Substitutions in a nanobody directed at a Bacteroidota phosphohistidine phosphatase

The site on this phosphatase mixes exposed hydrophobic side chains with small polar residues, glutamates and open backbone, spread over helices and loops. A binder has to cover the nonpolar patches while compensating the polar groups that it strips of water. All structures and outcomes described here come from computation, and no affinity has been measured.

Target sequence, possibly one domain of the protein: MKTIYFVRHAKSSWEDPSLRDFQRPLNKRGLRDAPFMGKLLHAKGLAPDRIITSPAVRARTTAKFYAAAFQYPEAQVQEEPLIYEAFPEDILRLIEKFDPAWKVVYLFGHNPTWTTLANSFAETFIANIPTCGTFRVDAEVDDWAAFTAQTGRLSEFHYPKQYFS

Starting nanobody (VHH) sequence: EVQLVESGGGLVQPGGSLRLSCAASDYTVSTNWMGWYRQAPGKGREFVAAISFRGFTNYADSVKGRFTISRDNSKNTVYLQMNSLRAEDTAVYYCAAFDYRVGEFAYWGQGTQVTVSS

Predicted structure:
Amino acid sequence: MKTIYFVRHAKSSWEDPSLRDFQRPLNKRGLRDAPFMGKLLHAKGLAPDRIITSPAVRARTTAKFYAAAFQYPEAQVQEEPLIYEAFPEDILRLIEKFDPAWKVVYLFGHNPTWTTLANSFAETFIANIPTCGTFRVDAEVDDWAAFTAQTGRLSEFHYPKQYFS
Amino acid sequence: EVQLVESGGGLVQPGGSLRLSCAASDYTVSTNWMGWYRQAPGKGREFVAAISFRGFTNYADSVKGRFTISRDNSKNTVYLQMNSLRAEDTAVYYCAAFDYRVGEFAYWGQGTQVTVSS
């Protein structure tokens, strides 16, 4: 079985208008939510064989909080520039090339692509993947090239508002 | 240009049945999620039913067991079979199609009126 946890980056800041989009950091809520969700997935989810992230500051920072929660070495968090501004088909092509030895991958990215991917695997319609929303997709396959919308099934969905009021 | 055209609405007595159709053009109904929403006078638009490209269906609790969404790929058409209709089902019914690139229901029909009245 091959498993991907898709994570939308935590909430970012618009406070500094001089920053390019790529450079926008997490805001106060994002800095609360990312470590919380990382700890949640450490307690409830599968441990990652690999953590891969968009290099955008907001996504990379979210990934580092999840890595810390899993005691996963920060230096081993893989940045993948393709994820920044990727369309859903670009993400599916990236997945095809994952190391065959990996069974569990955490993949950090952006909307709208994450919402579209969630609905490609979901049996129940999902209107939106919120910031720091995390959904698990399982495929009963031996090879990542077979990880597709036809073989994958969304099995878990977690997000910060489920745990805060 | 994507166009969704609903038909099959009308006046029906409580306990009656209607079948709504949504014919799509410049959009293939098997590509992604298709859905039905409704809007009663003075209220917001509410979810009714959806069907995925894989054929998974889900329904609002208020219609579960009474309504059935289905798809005919050869006719590029989505249906809503409405049975055991009630006065509270009175609304304008909208067909909606998911936009893969935008990540939401972005295409909407003009709607068809369903009126359930004794």
């Amino acid at each position: 079985m091959k498993t991907i946890y898709f994570v939308r980056h935590a909430k970012s800041s618009w406070e500094d208008p001089s920053l390019r989009d790529f450079q926008r950091p997490l805001n106060k809520r994002g800095l609360r939510d990312a470590p919380f969700m990382g700890k949640l997935l450490h307690a409830k989810g599968l441990a990652p064989d690999r953590i891969i992230t968009s290099p955008a500051v907001r996504a990379r920072t979210t990934a580092k909080f999840y890595a810390a929660a899993f005691q996963y070495p920060e230096a081993q968090v893989q940045e993948e520039p393709l994820i920044y501004e990727a369309f859903p088909e670009d993400i599916l092509r990236l997945i095809e090339k994952f190391d065959p030895a990996w069974k569990v991958v955490y993949l950090f990215g952006h909307n709208p692509t994450w919402t579209t991917l969630a609905n490609s695997f979901a049996e129940t319609f999902i209107a939106n993947i919120p910031t720091c929303g995390t959904f698990r997709v399982d495929a009963e396959v031996d090879d990542w090239a077979a990880f597709t919308a036809q073989t994958g099934r969304l099995s878990e969905f977690h997000y910060p508002k489920q745990y805060f009021s | 240009e994507v166009q969704l055209v609903e038909s099959g609405g009308g006046l029906v007595q409580p306990g009656g049945s209607l079948r709504l159709s949504c014919a799509a053009s410049d959009y293939t109904v098997s590509t992604n999620w298709m859905g039905w929403y409704r809007q009663a006078p003075g209220k917001g638009r509410e979810f009714v039913a959806a069907i995925s490209f894989r054929g998974f269906t889900n329904y609002a609790d208020s219609v579960k067991g009474r309504f059935t969404i289905s798809r005919d790929n050869s006719k590029n058409t989505v249906y809503l079979q409405m049975n055991s209709l009630r006065a509270e089902d009175t609304a304008v019914y909208y067909c909606a199609a998911f936009d893969y690139r935008v990540g939401e229901f972005a295409y909407w029909g003009q709607g068809t009126q369903v009126t359930v009245s004794s």

Residues are numbered sequentially along each chain, without an antibody numbering scheme. Substitutions are always in the binder, and each variant is built from and compared with the working design, meaning the best one so far.

Variant 1. For W33Y, we'd expect binding to be much weaker than the starting design's. In CDR1, W33 lies against target N119, E123, T124 and F125 and hydrogen-bonds to the N119 backbone. The tyrosine variant cannot be placed reliably on the target. A smaller ring with a differently positioned donor probably cannot reproduce the indole's combination of coverage and hydrogen bonding.

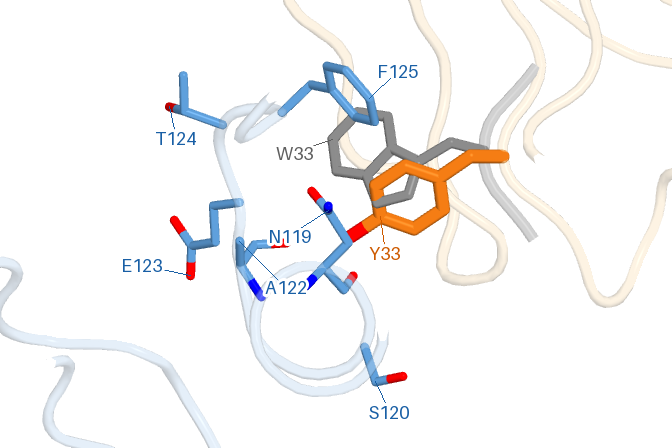
W33Y is overlaid on the earlier pose near target N119, E123, T124 and F125, with the old side chain gray, the new one orange and target residues blue. Each close-up shows one of several predicted models, with close polar atoms joined by dashes; the text follows the consensus of the predictions, so the two can differ.

Variant 2. With F56M, predicted binding drops sharply. F56, in CDR2, rests against target E123, whereas the methionine variant has no dependable modelled complex. Methionine is hydrophobic too, but its flexible chain may be a poor replacement for a rigid, flat face beside the glutamate.

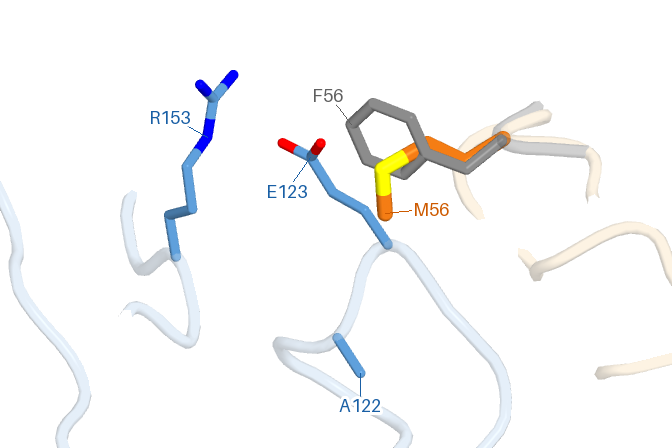
F56M is overlaid on the earlier pose beside target A122, E123 and R153.

Variant 3. If F53P/F98Y is introduced, the predicted result is impaired binding. F53 in CDR2 contacts target S120 and A149, while proline makes no consistent contact and may also constrain the loop. In CDR3, Y98 keeps the contacts of F98 with target T116 and F125, and adds packing and a hydrogen bond with N119. The pair fares worse despite that bond, and this variant alone cannot apportion the loss.

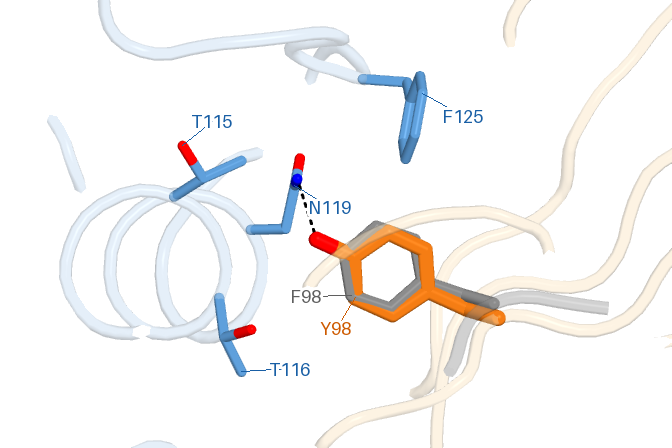
F98Y is shown with target T115, T116, N119 and F125.

Variant 4. Introducing W33V should make binding far weaker. Valine has neither the reach to span target N119, E123, T124 and F125 nor a side-chain donor for the N119 backbone, and no credible binding mode emerges. Together with W33Y, this suggests that neither aromatic nor hydrophobic character alone suffices here.

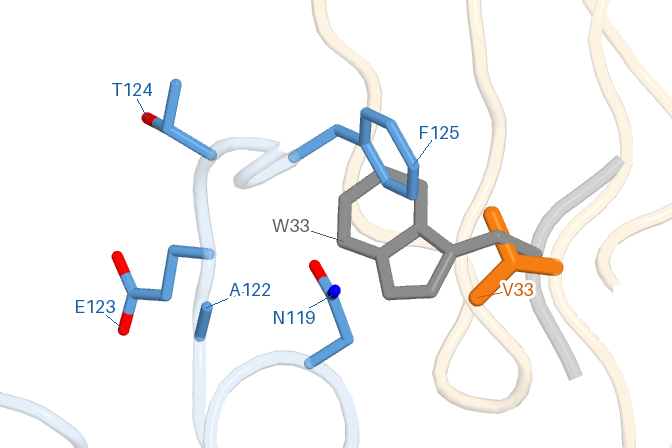
W33V is overlaid on the earlier pose near target N119, E123, T124 and F125.

Variant 5. The Y100E/F105M variant is predicted to outperform the working design. In CDR3, E100 retains the packing and backbone hydrogen bond that Y100 makes with target T116, but loses contact with P88. M105, also in CDR3, takes over from phenylalanine against target F125. Elsewhere, binder N58 loses its hydrogen bond to the target E123 backbone. These contacts do not account for the gain, and neither substitution is tested separately here. Both are carried into the working design.

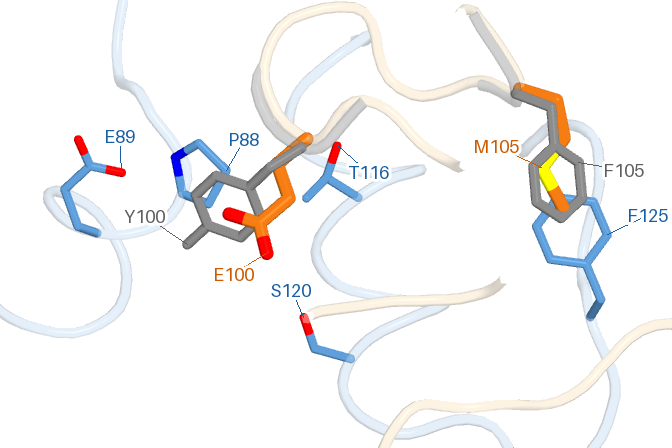
Y100E/F105M is shown with target P88, E89, T116, S120 and F125.

Variant 6. For R54N/E100F, we'd expect binding to be much weaker than the working design's. R54 in CDR2 hydrogen-bonds to the backbone of target A149, and E100 engages target T116. With both replaced, the placement of the binder becomes uncertain. Asparagine may be too short to reach the backbone as arginine does, but a contribution from F100 cannot be excluded.

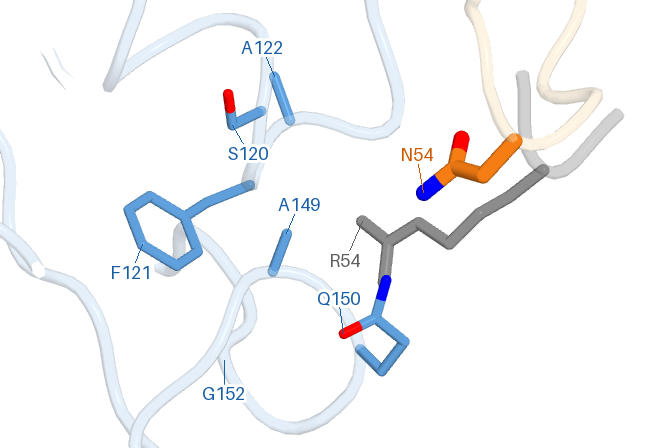
R54N is shown near target S120, A149, Q150 and G152.

Variant 7. With F98Y alone, predicted binding goes down. In the working design, binder F98 sits against target T116, N119 and F125. Tyrosine keeps the T116 and F125 contacts but trades packing against N119 for a hydrogen bond to it. That bond may not repay the cost of desolvating and accommodating the hydroxyl, which could also explain part of the loss in variant 3.

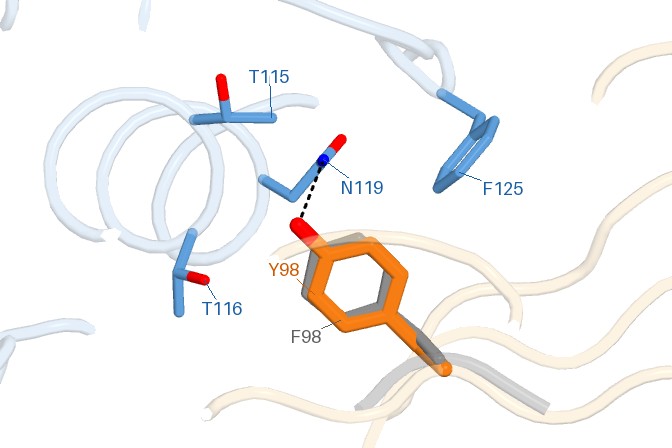
F98Y is shown among target T115, T116, N119 and F125.

Variant 8. If E100L/R101W is introduced, binding is predicted to suffer. L100 preserves both the packing and the backbone hydrogen bond with target T116. Its CDR3 neighbor R101 only grazes target P112 in this working design, whereas W101 lies against target F87. The added hydrophobic contact does not explain the decline, which could stem from either substitution.

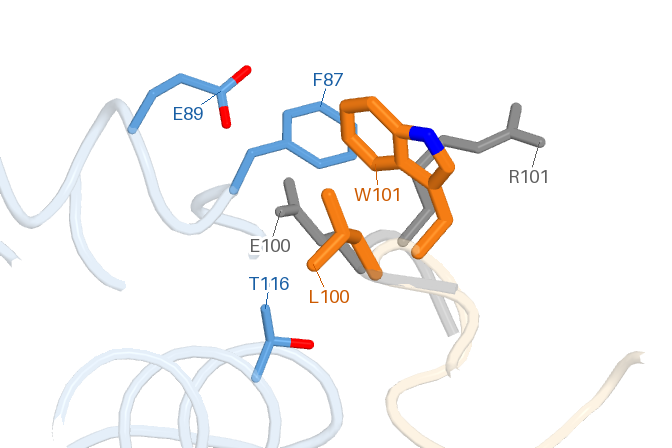
E100L/R101W is shown with target F87, E89 and T116.

Variant 9. Introducing F98V should weaken binding severely. The ring that bridges target T116, N119 and F125 gives way to a short, branched side chain, and the modelled complex is no longer trustworthy. With the F98Y result, this points to a space that suits a full aromatic ring without a polar tip.

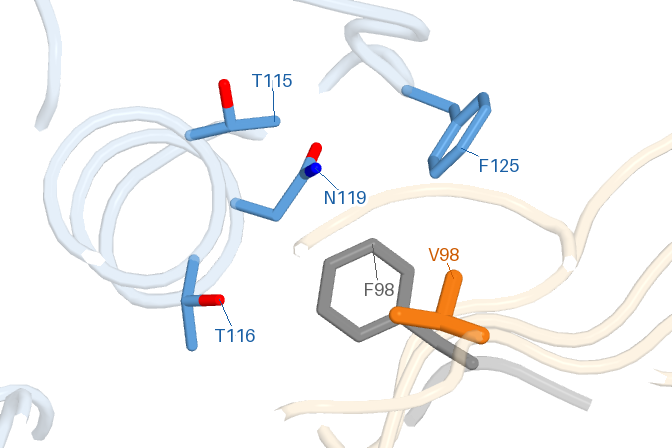
F98V is shown with target T115, T116, N119 and F125.

Variant 10. The V56-bearing variant, F56V, is predicted to underperform the working design by a wide margin. It removes the ring that covers target E123 and yields no well-defined binding mode. Since methionine also fares badly, the size and flat shape of phenylalanine probably matter more than hydrophobicity alone.

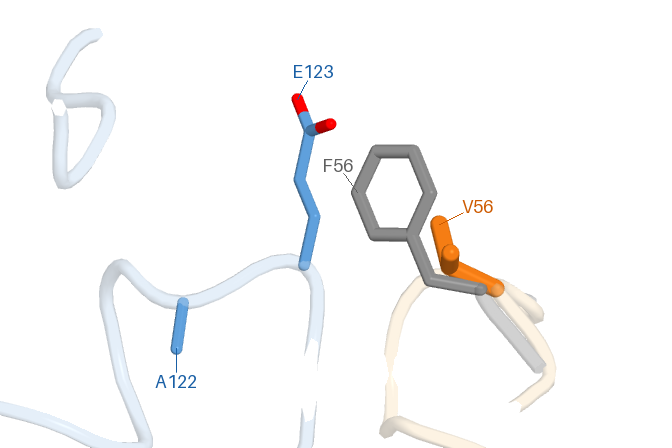
F56V is overlaid on the earlier pose beside target A122 and E123.

Variant 11. For V102A, we'd expect binding to be stronger than the working design's. This CDR3 position makes only glancing contact with target P112, whether it holds valine or alanine, so the contacts offer no explanation. Removing the branched side chain might let the loop settle more easily. A102 joins the working design.

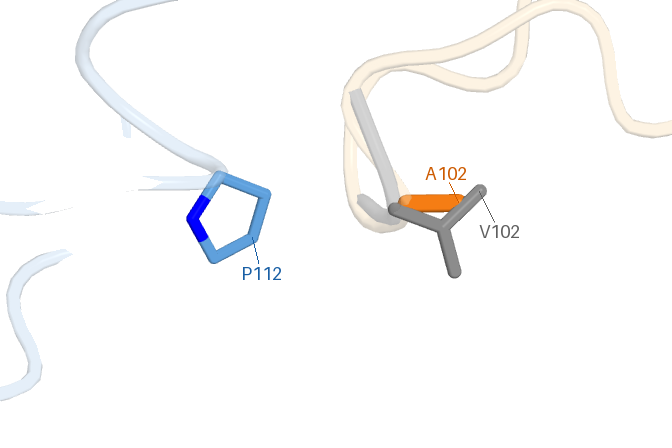
V102A is shown beside target P112.

Variant 12. With E100Y, which restores the starting residue, predicted binding goes up. Tyrosine keeps the packing and backbone hydrogen bond with target T116 and regains contact with P88. The ring's longer reach may help, as may removing a negative charge near target E89. This suggests that F105M drove the gain in variant 5, although the background now differs by V102A. Y100 is carried forward.

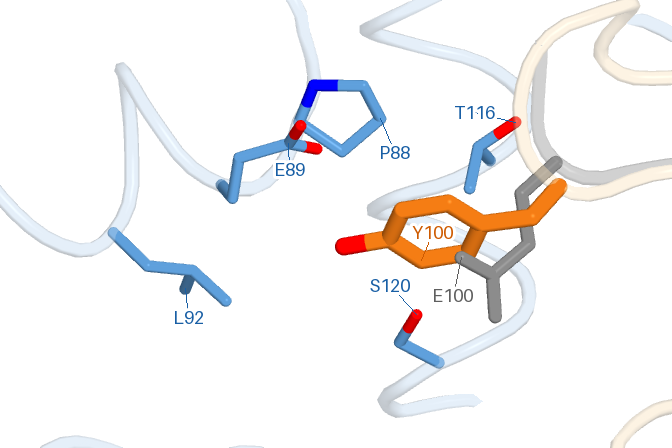
E100Y is shown with target P88, E89, L92, T116 and S120.

Variant 13. If W33Y/F98Y is introduced, the prediction is a large impairment. Binder W33 and F98 both contact target N119 and F125, and with tyrosine at both positions the binder has no reliable placement. Each substitution is unfavorable alone in an earlier background, and the updated CDR3 does not rescue the pair.

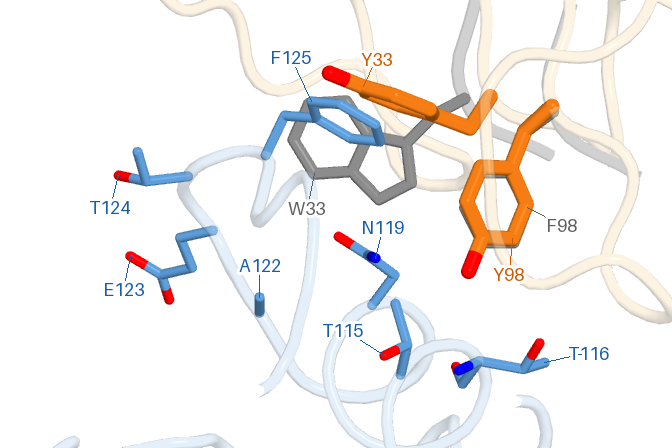
W33Y/F98Y is overlaid on the earlier pose near target T116, N119, E123, T124 and F125.

Variant 14. Introducing R101F should leave binding about the same. In the current working design, R101 lies against target F87 and forms a salt bridge with E89. Phenylalanine keeps the F87 contact and gives up the salt bridge. The charge pair may be worth little net of desolvation, or ring packing may offset its loss. The working design retains R101.

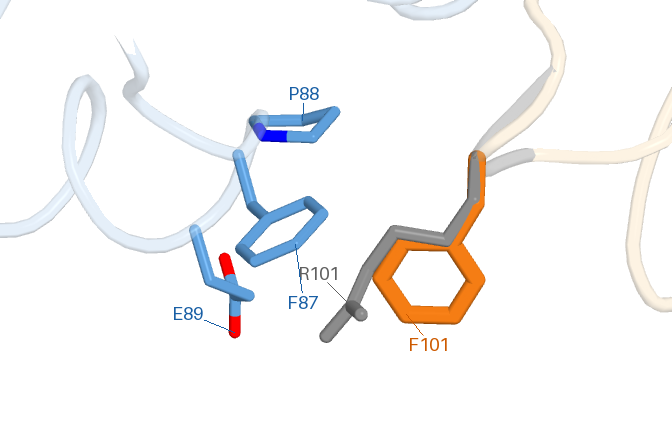
R101F is shown with target F87, P88 and E89.

Variant 15. The M105R variant is predicted to fall far short of the working design. M105 contacts target F125, while the arginine variant cannot be positioned with any certainty. Both phenylalanine and methionine support a modelled complex here, so placing a charge against this nonpolar patch is a likely cause.

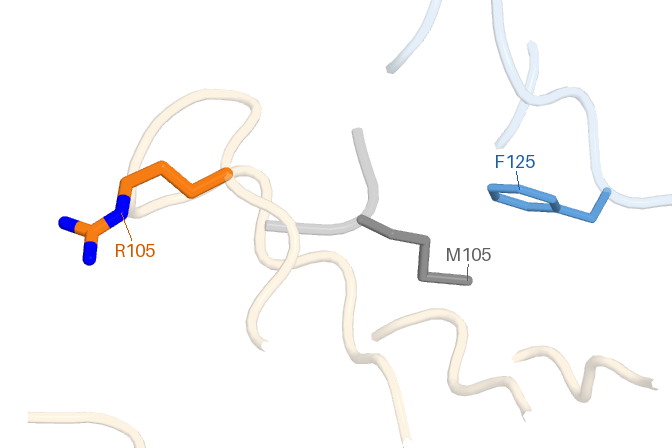
M105R is overlaid on the earlier pose beside target F125.

The best design overall is that of variant 12, which differs from the start by V102A/F105M. Its predicted binding is far better than the starting design's, and its interface is modelled with confidence.

Final sequence: EVQLVESGGGLVQPGGSLRLSCAASDYTVSTNWMGWYRQAPGKGREFVAAISFRGFTNYADSVKGRFTISRDNSKNTVYLQMNSLRAEDTAVYYCAAFDYRAGEMAYWGQGTQVTVSS

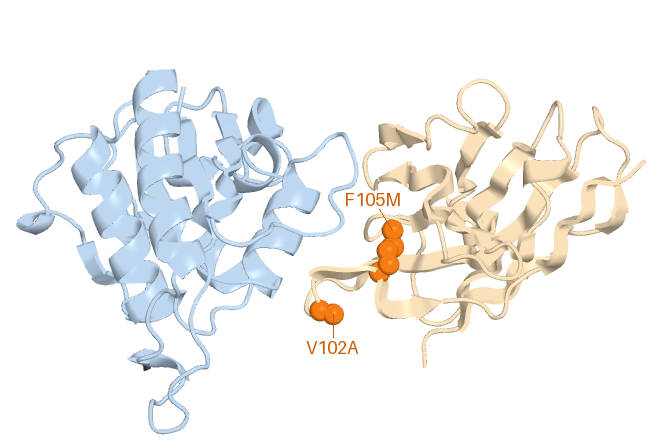
The final complex is shown with the target pale blue, the binder pale orange and the side chains that differ from the start as orange spheres.

The predictions favor a binder that covers the target surface from T116 to F125 with large, mostly nonpolar side chains. Tryptophan at binder position 33 supplies breadth and a hydrogen bond to the target N119 backbone. Phenylalanine is preferred at 56, against target E123, and at 98, across T116, N119 and F125. Tyrosine at 100 reaches target P88 while its backbone bonds to T116, and methionine at 105 suits F125. Position 102 does better with alanine than valine, and 101 accepts arginine or phenylalanine against target F87. Binder F53 and R54, which meet target S120 and the A149 backbone respectively, are sensibly retained, although neither is tested alone. The predictions argue against smaller side chains at 33, 56 or 98, a hydroxyl on the ring at 98, and a positive charge at 105.